# Fitting a nanobody to the helical face of a RelE/ParE toxin

How do you bind a surface that is both acidic and greasy? This site, on a type II toxin-antitoxin system RelE/ParE family toxin from Polaromonas sp., is mostly helical, with carboxylates interspersed among hydrophobic side chains. A binder has to cover the nonpolar patches without cutting the charges off from water or a partner.

Target: MAGIKPALHSPQASVDIENTIDYYLVEAPHMVEHFVDALENAIAHIQRSPGTGSPRYAVELNIPGLQFWTLANFPFSLFYMEHDDHLWVVRLVHMSRDIPPSLQAGVV

Starting nanobody: EVQLVESGGGLVQAGESLRLSCAASGSISSYRFLGWYRQPPGKQREGVAAIVRQDWIGYAESVKGRFAISKANAKNTVYLQMNSLRPEDTAVYYCKVSLGDDDYWGQGTQVTVSS

Predicted starting complex, target first:
Amino acid sequence: MAGIKPALHSPQASVDIENTIDYYLVEAPHMVEHFVDALENAIAHIQRSPGTGSPRYAVELNIPGLQFWTLANFPFSLFYMEHDDHLWVVRLVHMSRDIPPSLQAGVV
Amino acid sequence: EVQLVESGGGLVQAGESLRLSCAASGSISSYRFLGWYRQPPGKQREGVAAIVRQDWIGYAESVKGRFAISKANAKNTVYLQMNSLRPEDTAVYYCKVSLGDDDYWGQGTQVTVSS
């Protein structure tokens, strides 16, 4: 069992997460805790098993190594890349939105 | 049985600041949600700010950049710093915490902002 890498967030991913929490705080306050649980479970999953994400958009967007993992019971996908010493969380994207433009800004 | 007591409300002029406090009867490090809500006159109660799972913080768009939620676990107290207050911030402010599936609410503290 290889060492678990820390998950670091791009500035854009941090804003995505904050905006989502803000949305639920106003529109469905009872869902805020559930969203955070799903988010943290997804982050823990990619830390344990970074190679299990879907690479579906990596070729299309020409971003080698890009993977995503969808949050349980929420319409959001956590986009990430594995680096040598950490996981880089690129974006949190609502599944109904177009993917390409929002991801290019978060790639480091 | 969780008891919450809000304090720090009052009458202030637009542009001034207030700091609300919410003292909890139990350890706030046990709560998965710590938040502030407000009920403007004649309107429904709305979310203002929250700390979720002790780490994640959210704000209503109308207060971002002006309000700051914080906590002091040693004092079992949640705070809301309200800067650059506006007449539309006038409301009864309520503290809410969640433990498991149960929500607990304070009695509220009035904030009135005059122009």

All structures and changes in binding here come from computation, not experiment. Residues are numbered sequentially along each chain, not by an antibody scheme. Substitutions are always in the nanobody, and each trial is compared with the template, the best design so far.

1. What does a small hydroxyl in CDR3 contribute? S98G removes the side chain of Ser98, which hydrogen-bonds to target Glu33. Result: predicted binding is about the same, and the template stays. Gly98 makes no steady contact, and the nanobody's Arg32 loses its salt bridge to target Asp37. Neither interaction seems essential.

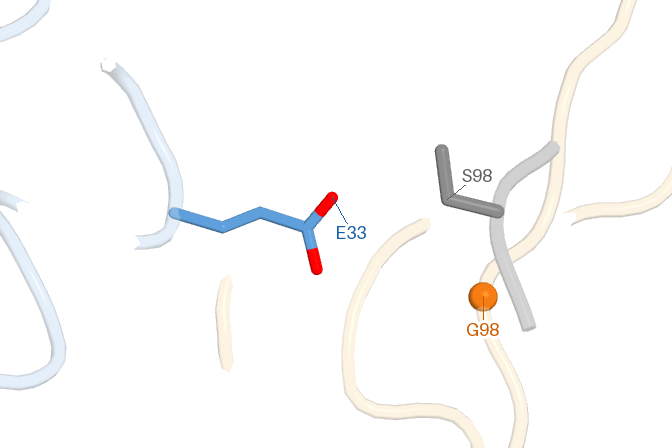
S98G beside target Glu33, with the old side chain gray, the new one orange and the target blue, as in all close-ups. These views use one predicted model apiece and draw its polar contacts as dashes; the text follows the consensus of the predictions, so the two can differ.

2. How does the site respond to more polar side chains? V52D and W56T alter CDR2, where Val52 packs against target Val32, Glu33 and Val36, while Trp56 lies on Ile17, Ile21, Val36 and Leu39 and hydrogen-bonds to Glu40. S98K replaces the serine bonded to Glu33. Result: this is a poorer predicted binder. The pose shifts and Lys98 pairs with target Asp37, but Asp52 keeps only Val36, and Thr56 only the isoleucines. Lost hydrophobic cover is a plausible cause, though the three effects cannot be separated.

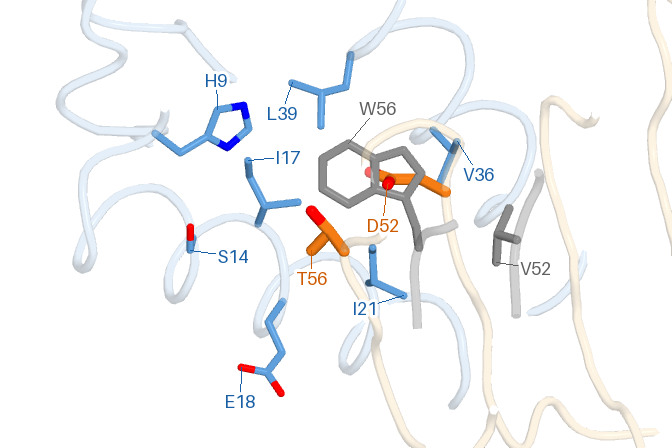
W56T and V52D near target Ile17, Ile21, Val36 and Leu39.

3. What happens when a ring replaces a charge in CDR1? R32Y changes the arginine that forms salt bridges with target Glu33 and Asp37. Result: the modelled interaction gets weaker. Tyr32 packs against Glu33, but a neutral ring probably complements this acidic patch less well.

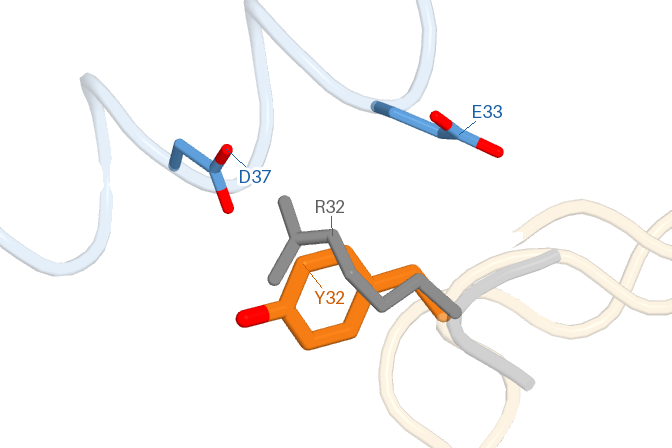
R32Y with target Glu33 and Asp37.

4. How does CDR3 take a proline? S98P replaces the serine hydrogen-bonded to target Glu33. Result: the substitution is predicted to stabilize the complex and enters the template. Pro98 packs on Glu33. Elsewhere, the nanobody's Trp56 gains packing and a hydrogen bond with target Ser14, while its Arg53 lets go of Val36 and Asp37. Since glycine made little difference, the benefit may come from proline's packing or its stiffer backbone.

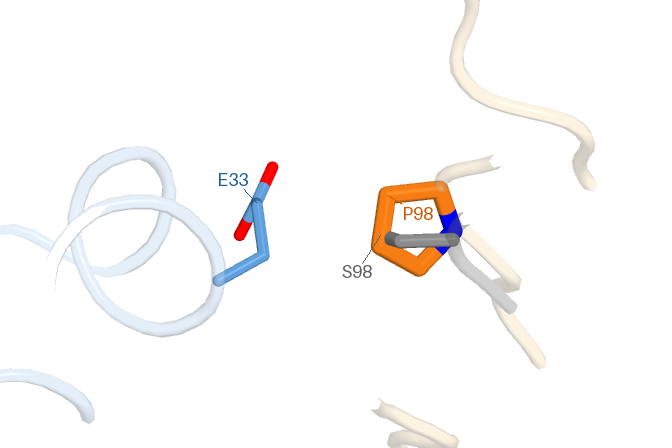
S98P beside target Glu33, with the old binder laid onto the new pose.

5. What about an aromatic residue at position 96? K96Y replaces a CDR3 lysine that, in the current template, forms a salt bridge with target Glu33. Result: the design is far less likely to bind, by the model. No reliable pose emerges, so blaming the missing charge pair is only an inference.

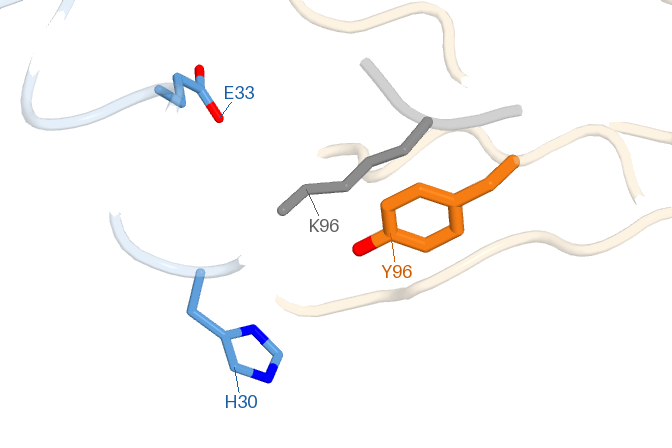
K96Y near target His30 and Glu33.

6. Does size matter at CDR1 position 33? F33V shrinks the phenylalanine resting on target Val32 and Glu33. Result: the substitution is expected to enhance affinity and is carried forward. The nanobody's Val33 packs against Glu33 and Val36. A compact, branched side chain may sit more comfortably against this helix.

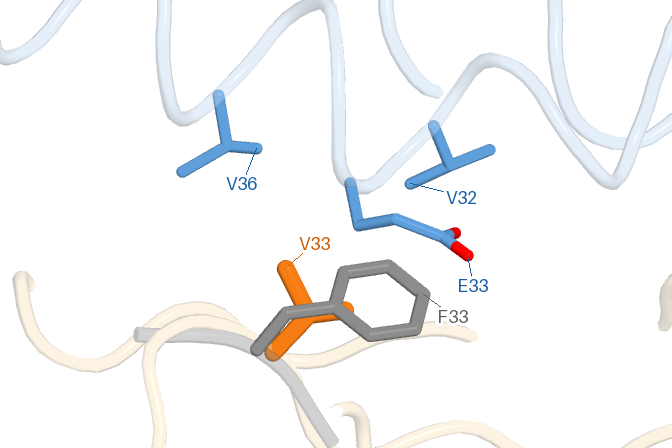
F33V among target Val32, Glu33 and Val36.

7. How do two aromatic rings compare in CDR2? W56F replaces Trp56, which now packs on target His9, Ser14, Ile17, Glu18 and Leu39 and hydrogen-bonds to Ser14. Result: the modelled interaction gets much weaker, so tryptophan stays. Phe56 keeps most of the packing but loses Leu39 and the hydrogen bond, and the nanobody's Gln54 loses its bond to target Glu40. In this setting, the smaller ring probably leaves the patch underfilled.

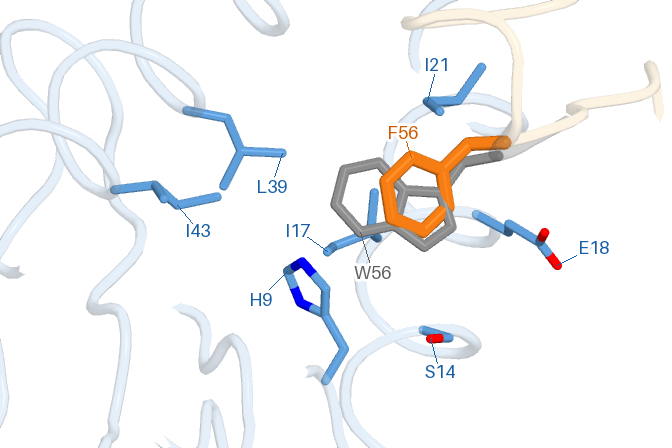
W56F near target His9, Ser14, Ile17, Glu18 and Leu39.

8. What does added bulk do across CDR1 and CDR2? V33F, A50M and R53Y replace a valine on target Glu33 and Val36, an alanine on Leu25, and an arginine paired with Glu40. Result: the combination is predicted to destabilize the complex greatly. Phe33 keeps valine's partners, Met50 additionally reaches target Val32, and Tyr53 hydrogen-bonds to Glu40. However, the salt bridge is gone, as are the Gln54 and Trp56 hydrogen bonds to the target. Crowding or lost charge could be responsible.

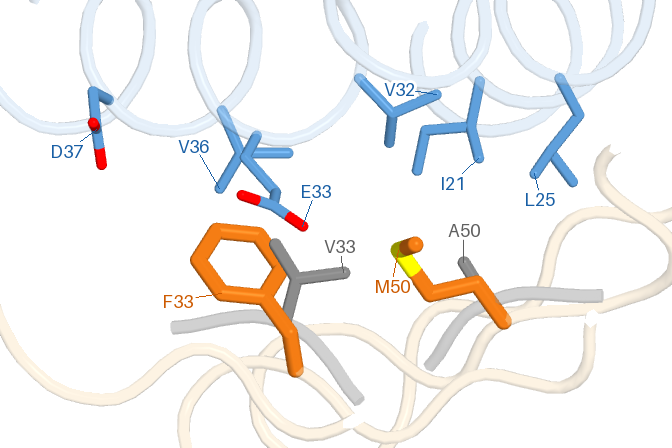
V33F and A50M near target Leu25, Val32, Glu33 and Val36.

9. What difference does one carbon make? V52I lengthens the CDR2 valine that touches target Val36. Result: this is a much poorer predicted binder. Ile52 also reaches target Val32, but the nanobody's Ala50 leaves Leu25, and its Gln54 and Trp56 lose their hydrogen bonds. The extra bulk may nudge the whole loop out of place.

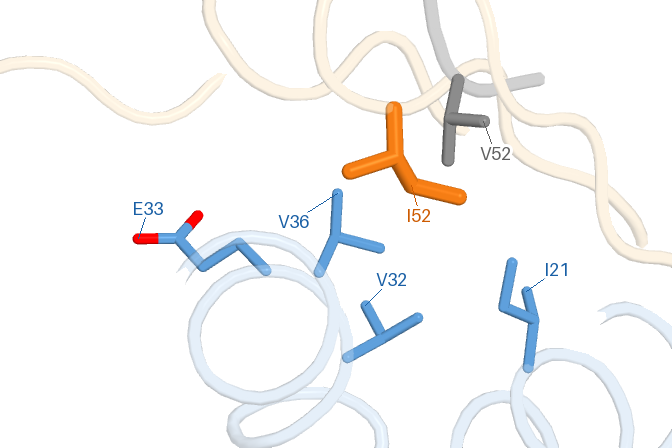
V52I with target Ile21, Val32, Glu33 and Val36.

10. How does a flexible chain compare with a ring? W56M replaces the tryptophan spanning target His9, Ser14, Ile17, Glu18 and Leu39. Result: binding becomes far less likely, by the model. There is no dependable pose to inspect, but methionine may lack the broad, flat face this patch suits.

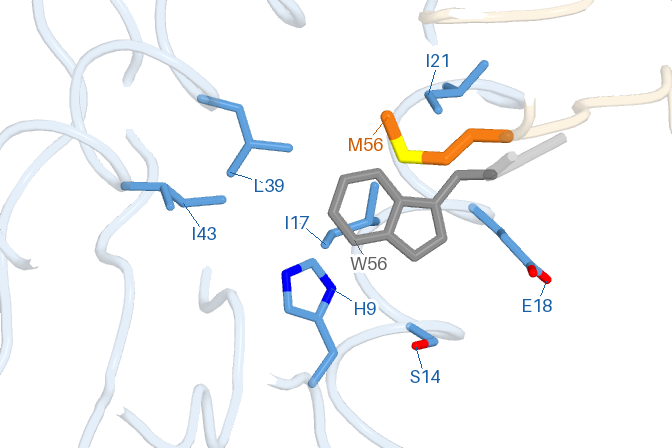
W56M near target His9, Ser14, Ile17 and Leu39.

11. What does proline do in CDR1? V33P replaces the valine touching target Glu33 and Val36. Result: the substitution is expected to reduce affinity sharply. Pro33 keeps only Glu33. Although the nanobody's Arg53 regains target Asp37, CDR2 loses hydrogen bonds to Ser14, Glu18 and Glu40. Proline's backbone constraint may disturb how the loops sit together.

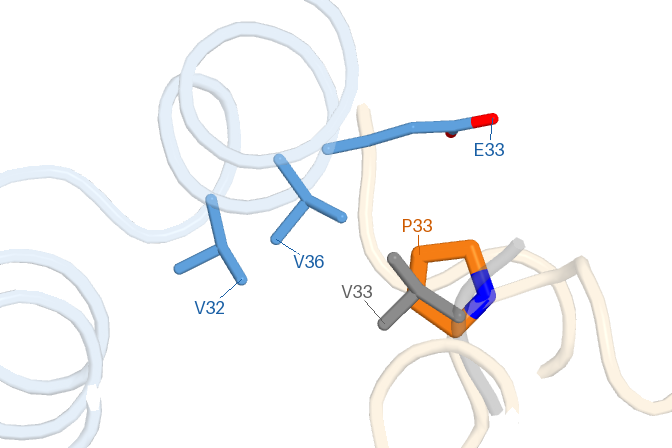
V33P beside target Val32, Glu33 and Val36.

12. And tyrosine at the same position? V33Y puts a phenol in place of the valine on target Glu33 and Val36. Result: the modelled interaction is far weaker. Tyr33 touches Glu33 but not Val36. Together with phenylalanine's showing, this suggests that large rings fit less well here than valine.

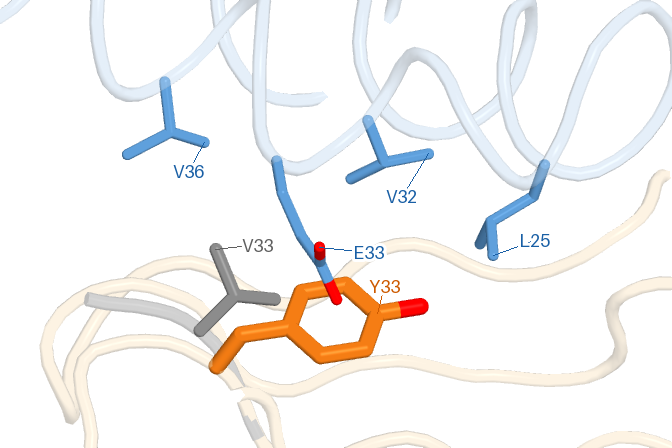
V33Y near target Leu25, Val32, Glu33 and Val36.

13. How does histidine compare with lysine in CDR3? K96H changes the residue paired with target Glu33. Result: the complex is predicted to be strongly destabilized. His96 has no lasting target contact, and although the nanobody's Arg32 takes up Glu33, packing by Val33 and Ala50 is reduced. Histidine, shorter and mostly neutral, probably cannot supply lysine's reach and charge.

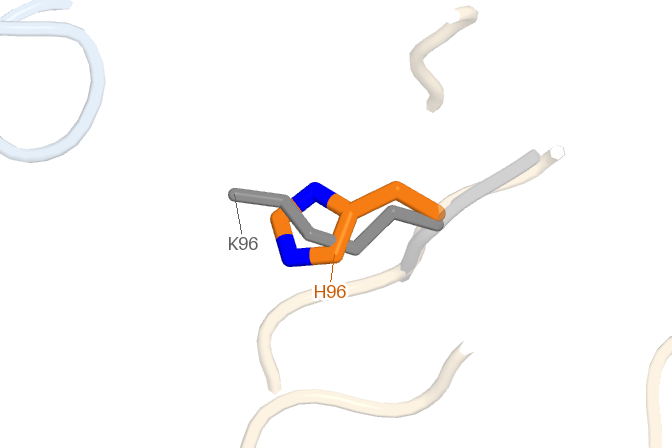
K96H, with the old binder laid onto the new pose and no target residue close enough to be drawn.

14. What if CDR2's arginine moves? R53A removes the side chain paired with target Glu40, G58R replaces a glycine grazing Glu18, Ile21, Asp22 and Leu25, and A50V enlarges the alanine on Leu25. Result: the design is a far poorer predicted binder. Arg58 forms salt bridges with Glu18 and Asp22, and Val50 keeps Leu25. But Ala53 scarcely reaches Glu40, Gln54 loses its bond there, and Trp56 leaves target Ser14. The new charge pairs apparently do not offset the disruption.

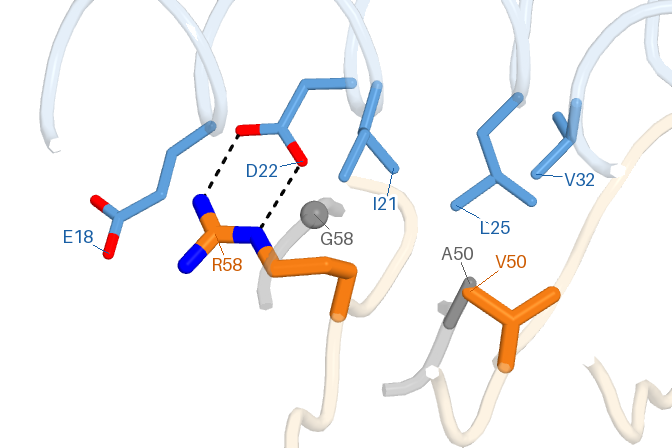
G58R and A50V near target Glu18, Ile21, Asp22 and Leu25.

15. What do two amides and a phenol bring? W56Q replaces the tryptophan on the patch around target Ile17, I57N changes a residue whose backbone bonds to Glu18, and K96Y removes the lysine paired with Glu33. Result: by the model, this design is much less likely to bind. It has no convincing pose. K96Y alone did the same, so little can be learned about the amides.

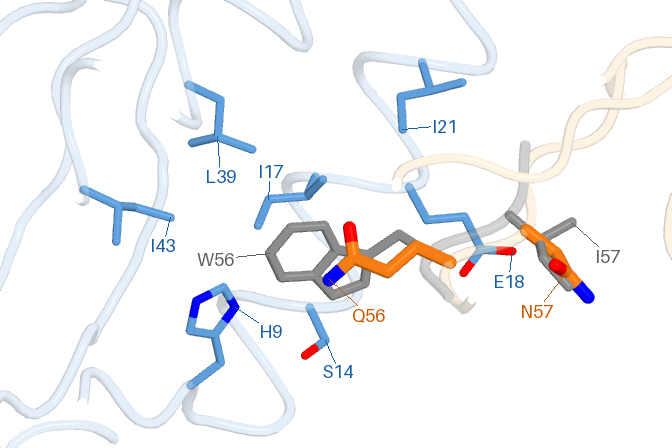
W56Q and I57N near target His9, Ser14, Ile17 and Glu18.

16. How do changes in CDR1 and CDR2 combine? R32K replaces an arginine that now only brushes target Glu33, Val36, Asp37 and Glu40. Q54M replaces the glutamine bonded to Glu40, and W56F the tryptophan reaching from His9 to Leu39. Result: the trio is expected to enhance affinity and becomes the template. Lys32 forms a salt bridge with Asp37, Met54 packs on Leu39, Glu40 and Ile43, and Phe56 covers His9, Ser14, Ile17 and Glu18. Since W56F alone was unfavorable, its companions seem to compensate, perhaps through Met54 covering the vacated Leu39.

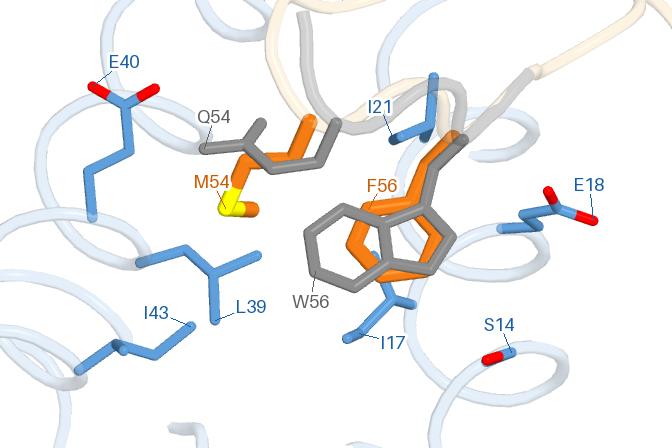
W56F and Q54M near target Ser14, Ile17, Leu39, Glu40 and Ile43.

17. How do three original residues behave in this setting? K32R, F56W and P98S replace the lysine on target Asp37, the phenylalanine around Ile17 and the proline on Glu33. Result: the modelled interaction gets much weaker, and the template stays. Arg32 still pairs with Asp37 and Trp56 adds Ile21, but Ser98 hardly meets Glu33. The nanobody's Met54 loses Leu39, and its Ile57 loses the bond to Glu18. Tryptophan may compete with methionine for space, though losing proline could also matter.

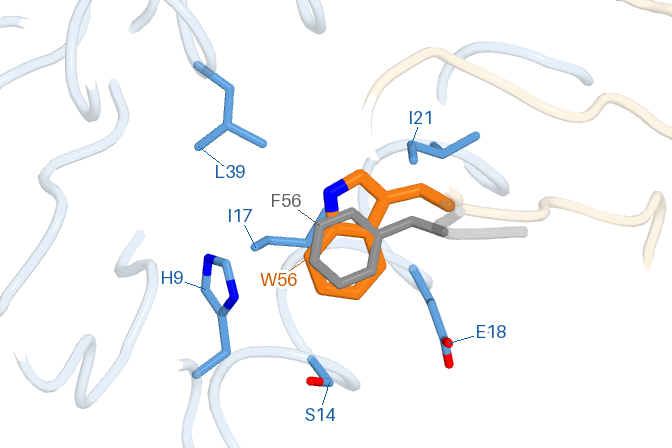
F56W near target His9, Ser14, Ile17, Ile21 and Leu39.

The best design comes from trial 16 and carries R32K, F33V, Q54M, W56F and S98P. It is a far better predicted binder than the starting nanobody, with a confidently modelled interface.

Final nanobody: EVQLVESGGGLVQAGESLRLSCAASGSISSYKVLGWYRQPPGKQREGVAAIVRMDFIGYAESVKGRFAISKANAKNTVYLQMNSLRPEDTAVYYCKVPLGDDDYWGQGTQVTVSS

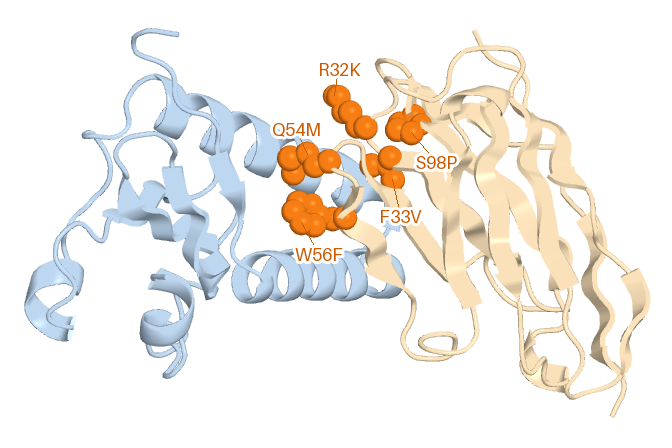
The final complex, with the target pale blue, the binder pale orange and side chains that differ from the start as orange spheres.

So what does this target want? The predictions favor closely fitted hydrophobic side chains: an aromatic ring at nanobody position 56 against target His9, Ser14, Ile17 and Glu18, valines at 33 and 52 over the region around target Val32 and Val36, and proline at 98 against Glu33. Phenylalanine at 56 is favored only in the company of Lys32 and Met54, the latter covering target Leu39 and Ile43.

Positive charges meet the acids in the final model: the nanobody's Lys32 pairs with Asp37, Arg53 with Glu40 and framework Lys64 with Asp22. The backbone at nanobody positions 57 and 59 bonds to target Glu18 and Asp22, and framework Tyr37 packs on Leu25 and Pro29. Lys96 is also worth keeping, since both replacements fare badly, although its earlier salt bridge is not evident in the final model.

The predictions disfavor large rings or proline at 33, extra bulk at 52, tyrosine at 32 and nonaromatic residues at 56. On this surface, a new contact is often outweighed by what shifts around it.